# Fitting a helical minibinder to a DUF4258 protein

Much of this site consisted of loops rich in glycine and polar residues, beside strands bearing positive charges and a tyrosine. A binder had to displace water from these groups while giving them suitable new partners. The target was a DUF4258 domain-containing protein from Pseudomonadota, possibly just one domain of it, and the binder had 87 residues.

Target sequence: MNITHHGELRQQQRGIPSAIVDLVLTYGSRVYDNQGGVTKYLDRRSRKAIERDKGREFVKRYSNQMNVYVVQSAIDGRVITCGHRHTRINRH

Starting binder: MSAAEEFLEAIRRFGDFRVRALRGAKRKGASPEKLRDAVRDLLREADYVFKFLVRKYRRRGVTDEEIREAARVFVEEVRRLIREASQ

Folding the sequences together gives this model.
Amino acid sequence: MNITHHGELRQQQRGIPSAIVDLVLTYGSRVYDNQGGVTKYLDRRSRKAIERDKGREFVKRYSNQMNVYVVQSAIDGRVITCGHRHTRINRH
Amino acid sequence: MSAAEEFLEAIRRFGDFRVRALRGAKRKGASPEKLRDAVRDLLREADYVFKFLVRKYRRRGVTDEEIREAARVFVEEVRRLIREASQ
Repeated sequence: MNITHHGELRQQQRGIPSAIVDLVLTYGSRVYDNQGGVTKYLDRRSRKAIERDKGREFVKRYSNQMNVYVVQSAIDGRVITCGHRHTRINRH
Repeated sequence: MSAAEEFLEAIRRFGDFRVRALRGAKRKGASPEKLRDAVRDLLREADYVFKFLVRKYRRRGVTDEEIREAARVFVEEVRRLIREASQ
């Protein structure tokens, strides 16, 4: 029935809400994998763009959920996989 | 479906995906400047996608004539995307 439910369940099982996936797809910087895919991720430039569109409080609220990558087909836009990029950044 | 037909279908699917993405951005109130940036990024992705598809379908036995036809279809899809961004 739900063709995409396997992908959505894996996202949720990894703790990545679909809203965050959408954010990455909209604002993410891109790296091409030479296999028809593109990896998108949020960097500082992405966060500034999100702040301009959604406000500083939005970025602060969701900052801990923004270290995420999404692999998308550049051909048809299907999400192939997603995951956490740098889940442990701070060492202090 | 033949390799050549698959190639053309992939090109059309790319066009449809990008048209939907541009229309979605407009519905969400994207500024003209953001849409121009999206077109620039689109053209770079279009180049990437076409080069990838040519490599893929050459390995599947697609001929030079079939690649030339695919290129014509691809140009039409790119023109469609530019028109969409201009509306």

All structures and binding effects were computed, and none was measured.

In the starting model, the binder's first helix lay against the target loop spanning Ala74 to Gly77. Its second helix faced the target's Asp33 to Gly37 segment and the strand carrying Arg30 and Tyr32. Each variant was made from the current lead and compared with it, and all mutations were in the binder.

## A10L+F17V+D41F

Binder Ala10 grazed target Ile75, Phe17 rested on target Asp76 and Gly77, and Asp41 formed a salt bridge with target Arg30. The model predicted essentially unaltered binding, so the lead stayed.

The binder shifted position. Leu10 settled against Ile75, Val17 reached only Asp76, and Phe41 touched Arg30 without pairing with its charge. Gains may have offset losses, but the three effects could not be separated.

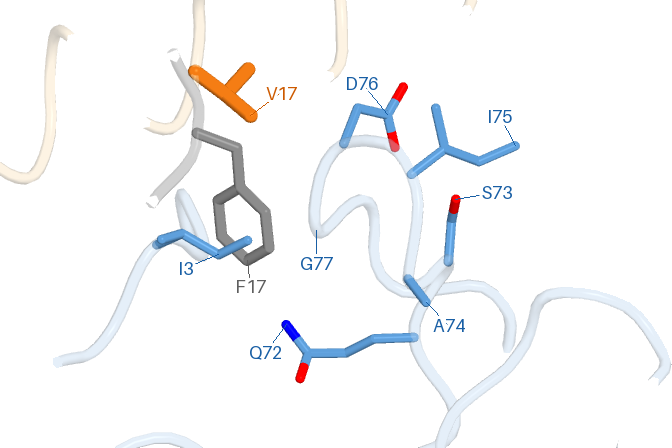
Close-up of F17V near target Ala74 to Gly77, with the old side chain gray, the new one orange and target residues blue. Here and below, any dashes link polar atoms that lie close in one sampled model; the text goes by what most predictions agree on, which may be fewer bonds.

## L53F

Binder Leu53 made only glancing contact with target Ile75. With phenylalanine there, the binder was predicted to be looser than the current lead.

Phe53 sat more fully against Ile75, while the binder traded its Lys34 salt bridge with target Asp53 for one from Glu33 to target Arg52. These contacts did not explain the loss.

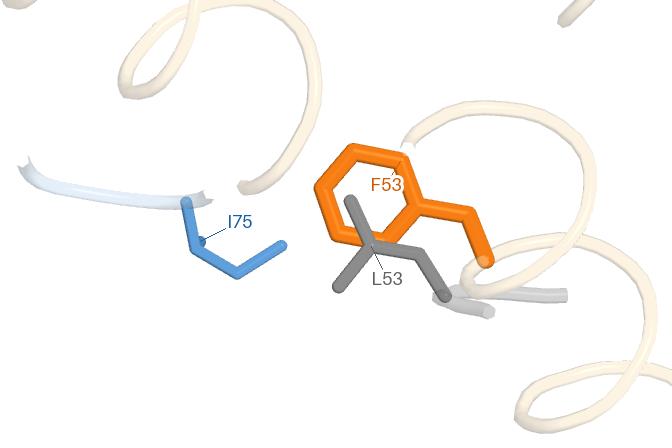
Close-up of L53F with target Ile75.

## Y48K

Binder Tyr48 nestled among target Tyr32, Asn34, Gly36, Gly37 and Ala74, hydrogen bonding to Asp33 and to the backbone from Asn34 to Gly37. After Y48K, the modelled binder held on more loosely than the current lead.

Lys48 touched only Tyr32. Glycine leaves the backbone accessible, and a flexible lysine probably could not replace a flat ring that held a hydroxyl against it.

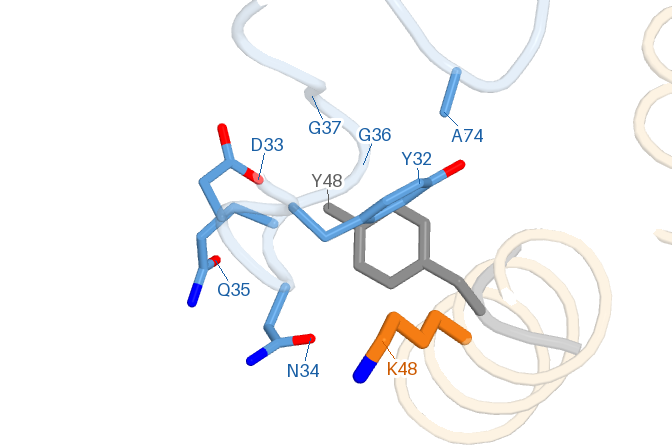
Close-up of Y48K with target Tyr32 to Gly37 and Ala74.

## F17E

This mutation replaced the binder ring that covered target Asp76 and Gly77. Predicted binding moved sharply downward.

Glu17 still met Asp76 but no longer reached Gly77. Losing a broad nonpolar surface while putting a carboxylate beside an aspartate was a plausible cause.

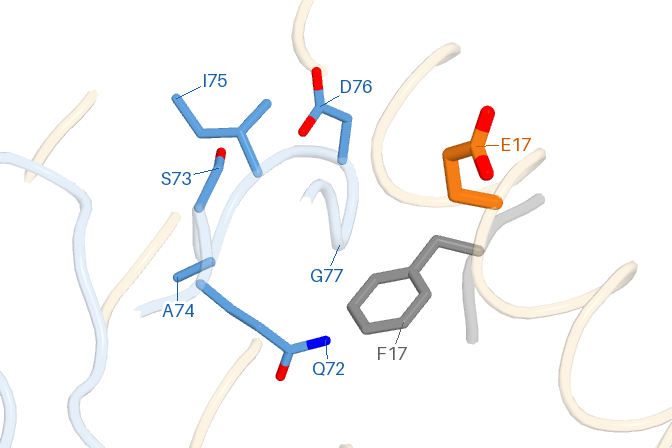
Close-up of F17E with target Gln72 to Gly77.

## A10L+R44E+F52Y

Binder Ala10 brushed target Ile75, Arg44 sat near the like charge of target Arg30, and Phe52 lay on target Gln35, Gly36 and Ile75. The calculation suggested a probable gain in affinity, and this variant became the current lead.

Leu10 packed against Ile75, and Glu44 touched and hydrogen bonded to target Tyr32. Tyr52 kept the old ring's contacts and added a hydrogen bond to the Gln35 backbone. Binder Glu45 also gained a salt bridge with target Lys40. Less repulsion and better polar pairing could both have helped, though no single mutation could be credited.

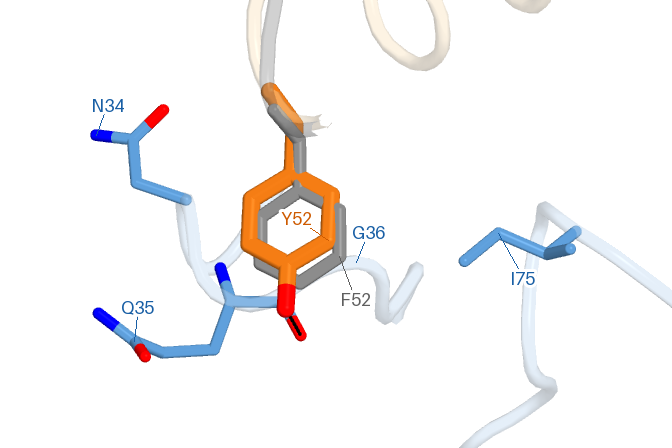
Close-up of F52Y with target Asn34, Gln35, Gly36 and Ile75.

## F17E+E44R+Y48R

Binder Phe17 covered target Asp76 and Gly77, Glu44 bonded to target Tyr32, and Tyr48 engaged the target's Asp33 to Gly37 segment. The model indicated severely impaired binding.

No reliable arrangement of the complex emerged. F17E had been costly alone, and losing Tyr48 and restoring a positive charge near target Arg30 probably compounded it.

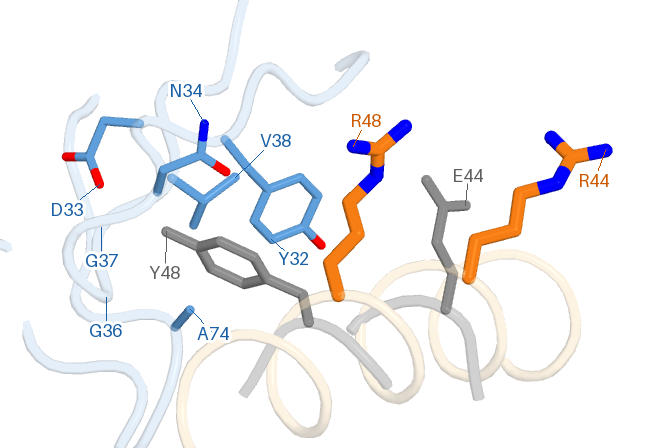
Close-up of Y48R+E44R with target Tyr32, Asp33, Asn34 and Gly36 to Val38.

## Y48W

In the current lead, binder Tyr48 touched target Val38 as well as Tyr32, Ala74 and the glycine-rich loop. The tryptophan variant was predicted to be far looser.

Like lysine before it, Trp48 contacted only Tyr32, and binder Glu44 lost its hold on that residue. An aromatic ring alone seemed insufficient: tryptophan is bulkier and lacks the hydroxyl suited to this loop.

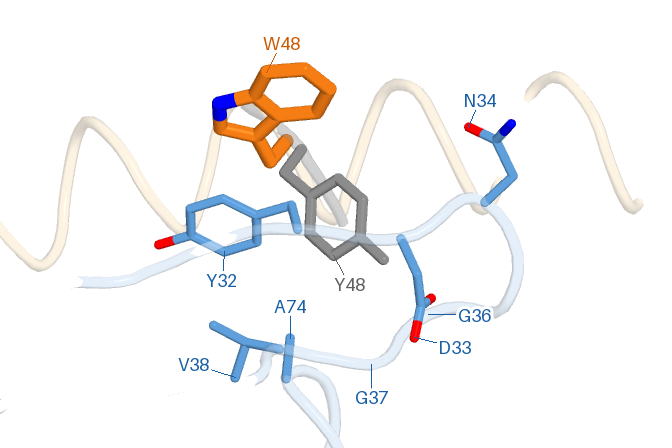
Close-up of Y48W with target Tyr32, Asp33, Asn34, Gly36 to Val38 and Ala74.

## R13K+D41P+E45H

Binder Arg13 leaned on target Asp76. Binder Asp41 and Glu45 both formed salt bridges with target Arg30, and Glu45 also reached Lys40 and Tyr32. After these mutations, the binder was expected to hold on far more loosely.

The model could not place it with confidence. Two acids facing positive charges were gone, and proline, which lacks a backbone NH, may have disrupted the second helix.

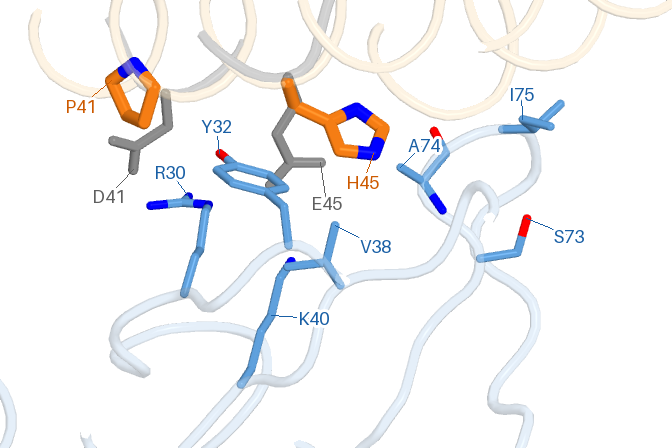
Close-up of E45H+D41P, laid onto the earlier design's pose, with target Arg30, Tyr32, Val38 and Lys40.

## R13M

Here binder Arg13, beside target Asp76, was changed alone. Computed binding moved steeply downward.

Met13 still touched Asp76, but the binder shifted, separating its Val49 from target Ile75 and breaking the bond from its Tyr52 to the target Gln35 backbone. A positive charge may have helped orient the binder, although Arg13 had shown no salt bridge.

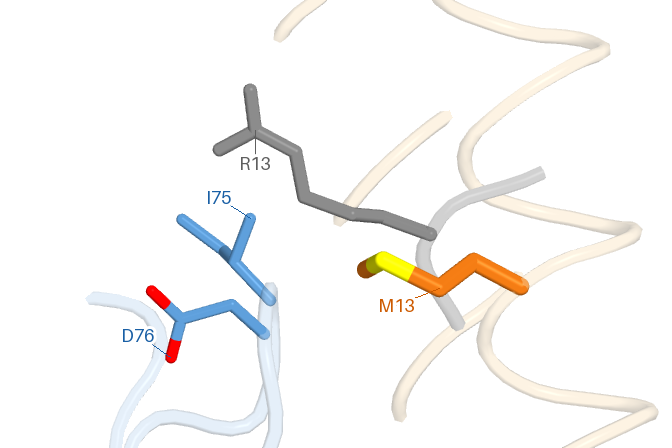
Close-up of R13M with target Ile75 and Asp76.

## R55M

Binder Arg55 hydrogen bonded to the backbone of target Asn34. With methionine, there was probably no real difference in predicted affinity, and the lead was kept.

Met55 only skimmed Asn34. The lost bond was perhaps worth little because water could take its place.

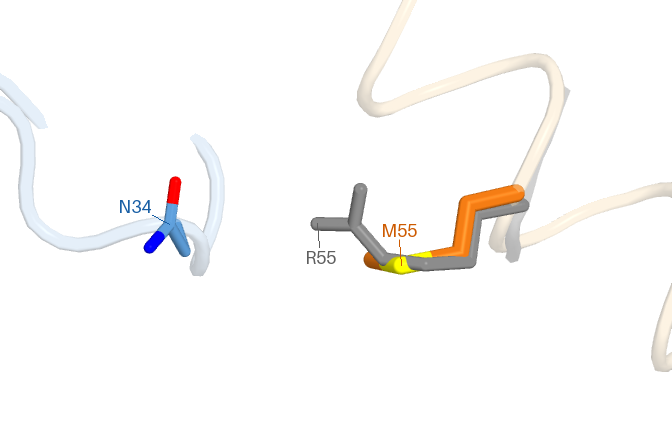
Close-up of R55M with target Asn34.

## F17L

Leucine replaced binder Phe17 over target Asp76 and Gly77. The model predicted impaired binding.

Leu17 retained only Asp76, and binder Glu44 and Glu45 lost interactions with target Tyr32. A flat ring probably covered this loop better than a branched chain. Valine had been tolerated, but only alongside other mutations and in a shifted pose.

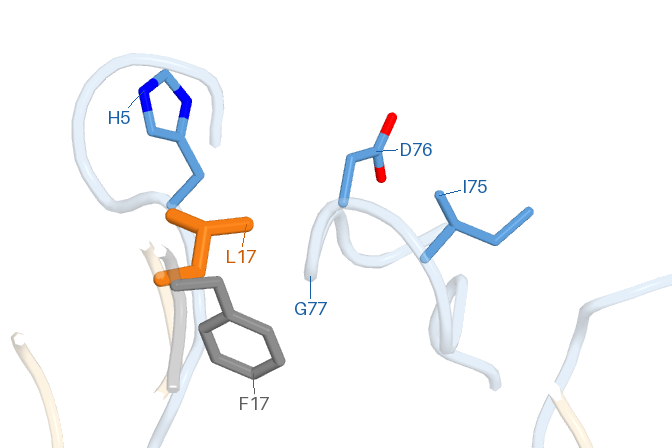
Close-up of F17L, with the old binder laid onto the new pose, near target His5 and Ile75 to Gly77.

## R55S

Binder Arg55, with its bond to the target Asn34 backbone, was shortened to serine. The variant was predicted to be on par with the current lead, which stayed.

Ser55 had no lasting contact with the target. Together with R55M, this suggested that the arginine contributed little.

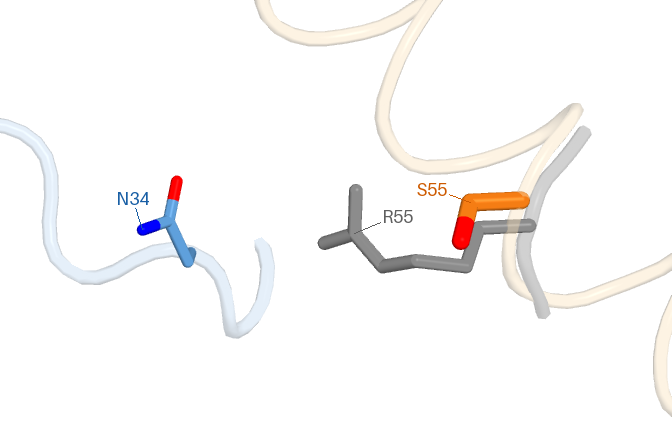
Close-up of R55S with target Asn34.

## Y48D+V49N+Y52E

Binder Tyr48 and Tyr52 lay along the target's glycine-rich loop, while Val49 touched target Ala74 and Ile75. After all three were replaced, the modelled binder held on much more loosely.

No dependable pose was found. The mutations removed two rings and a nonpolar contact while adding acids near target Asp33, so poor packing and repulsion may both have contributed.

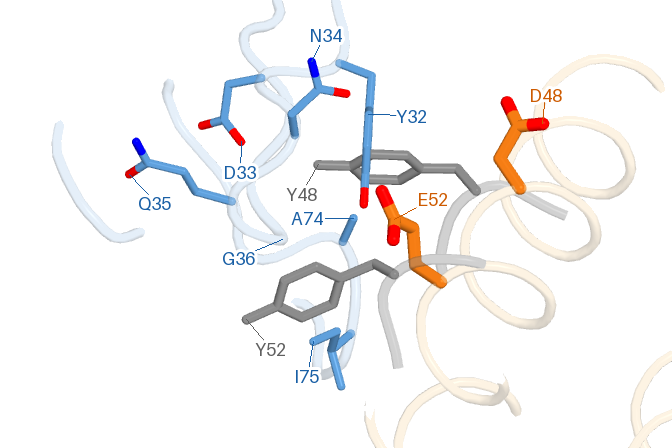
Close-up of Y48D+Y52E with target Tyr32 to Gly36, Ala74 and Ile75.

## F14E+E44A+E45L

Binder Phe14 had met target Ile75 through packing and a backbone hydrogen bond. Binder Glu44 engaged target Tyr32, and Glu45 paired with target Arg30 and Lys40. Predicted binding moved far downward.

The binder's placement was too uncertain to assign contacts. The likely trouble was a charge at a nonpolar contact, combined with nonpolar side chains where the target offered polar partners.

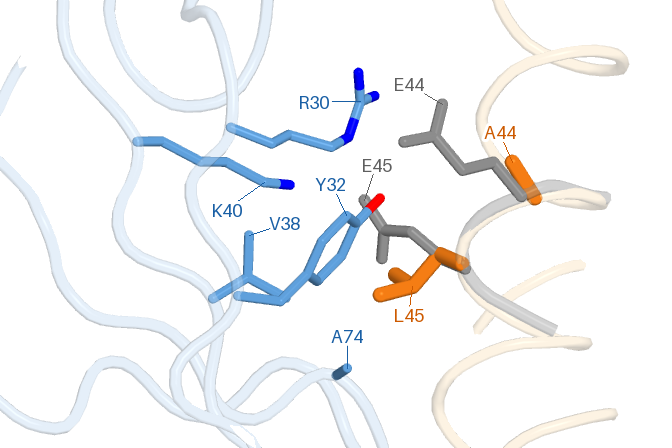
Close-up of E45L+E44A, laid onto the earlier design's pose, with target Arg30, Tyr32, Val38 and Lys40.

## E45R

This mutation reversed the charge of binder Glu45, the partner of target Arg30 and Lys40. The calculation pointed to a probable loss in affinity.

Arg45 sat near both positive residues, and binder Tyr48 lost its packing against target Gly37 and Val38. Repulsion in place of attraction probably unsettled the neighbouring contacts too.

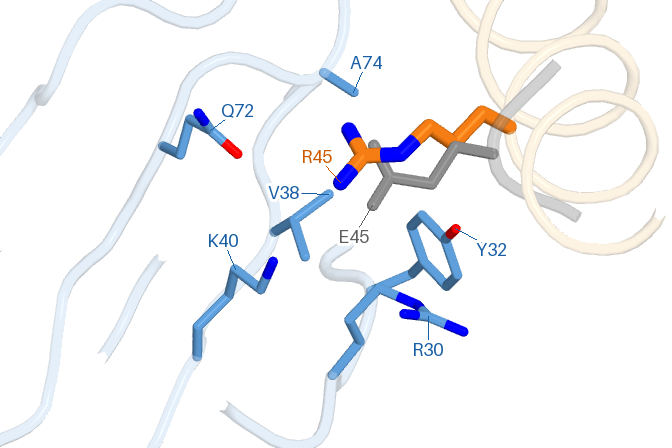
Close-up of E45R with target Arg30, Tyr32, Val38 and Lys40.

## K28N

Binder Lys28, in the first helix, had no persistent contact with the target. The model predicted improved binding, and K28N was carried forward into the current lead.

Asn28 made no steady contact either. Elsewhere, binder Arg18 bonded to the target Ala74 backbone and binder Glu33 paired with target Arg52, while binder Arg13 and Lys34 let go of target Asp76 and Asp53, respectively. The effect was presumably indirect, and the contacts did not establish its cause.

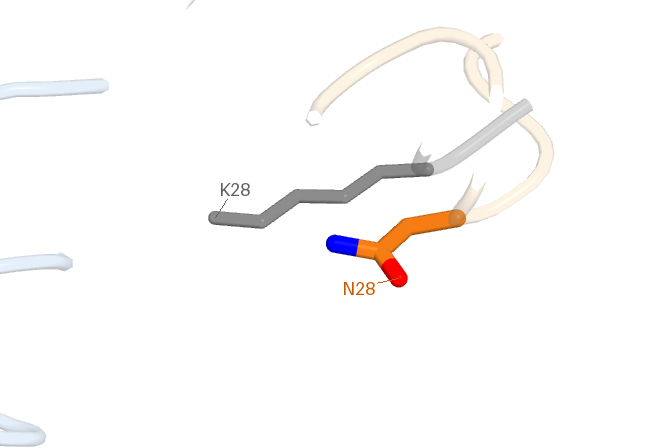
Close-up of K28N, with no target residue near enough to be drawn.

## R13K+F17H+K34H

Binder Arg13 now had no consistent partner, Phe17 lay on target Ala74, Asp76 and Gly77, and Lys34 touched target Tyr27. This variant was predicted to be looser than the current lead.

Lys13 grazed target Ile75, His17 kept Asp76 and Gly77 but lost Ala74, and His34 touched Tyr27 and bonded to the target Thr26 backbone. Binder Glu44 lost its hydrogen bond to target Tyr32, and Glu45 its salt bridge with target Lys40. Those losses may have outweighed the gains, but no one mutation could be blamed.

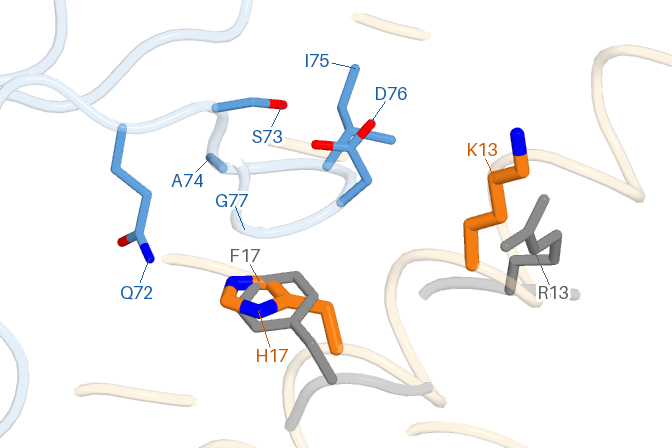
Close-up of F17H+R13K with target Gln72 to Gly77.

## The final design

The best design carried A10L+K28N+R44E+F52Y. It was predicted to bind far better than the starting binder, and its interface was modelled with confidence.

Final binder: MSAAEEFLELIRRFGDFRVRALRGAKRNGASPEKLRDAVRDLLEEADYVFKYLVRKYRRRGVTDEEIREAARVFVEEVRRLIREASQ

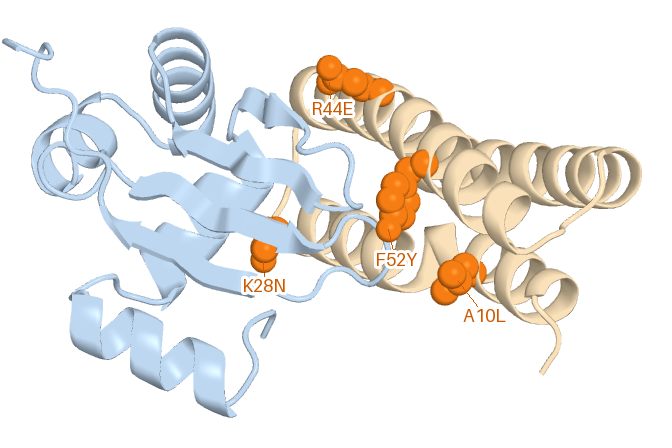
The whole final complex, with the target pale blue, the binder pale orange and side chains that differ from the start as orange spheres.

## What this target wanted from a binder

The predictions favored tyrosine at binder position 48, where it packed and hydrogen bonded along the target's glycine-rich loop; lysine and tryptophan both fell short. They also favored phenylalanine at binder position 17, over target Ala74, Asp76 and Gly77. Binder Val49, Tyr52 and Leu53 supplied nonpolar surface around target Ile75, although enlarging Leu53 to phenylalanine was unfavorable.

Facing target Arg30, Tyr32 and Lys40, the favored design presented acids at binder positions 41, 44 and 45. The evidence was clearest for Glu45, since the gain involving Glu44 was shared with Leu10 and Tyr52. Binder Arg13 was preferred to methionine and Asn28 to lysine, though neither had a steady contact in the final model, while position 55 tolerated change.

The predictions argued against an acid beside target Asp76, a positive charge facing target Arg30 and Lys40, and loss of the rings at binder positions 17 and 48.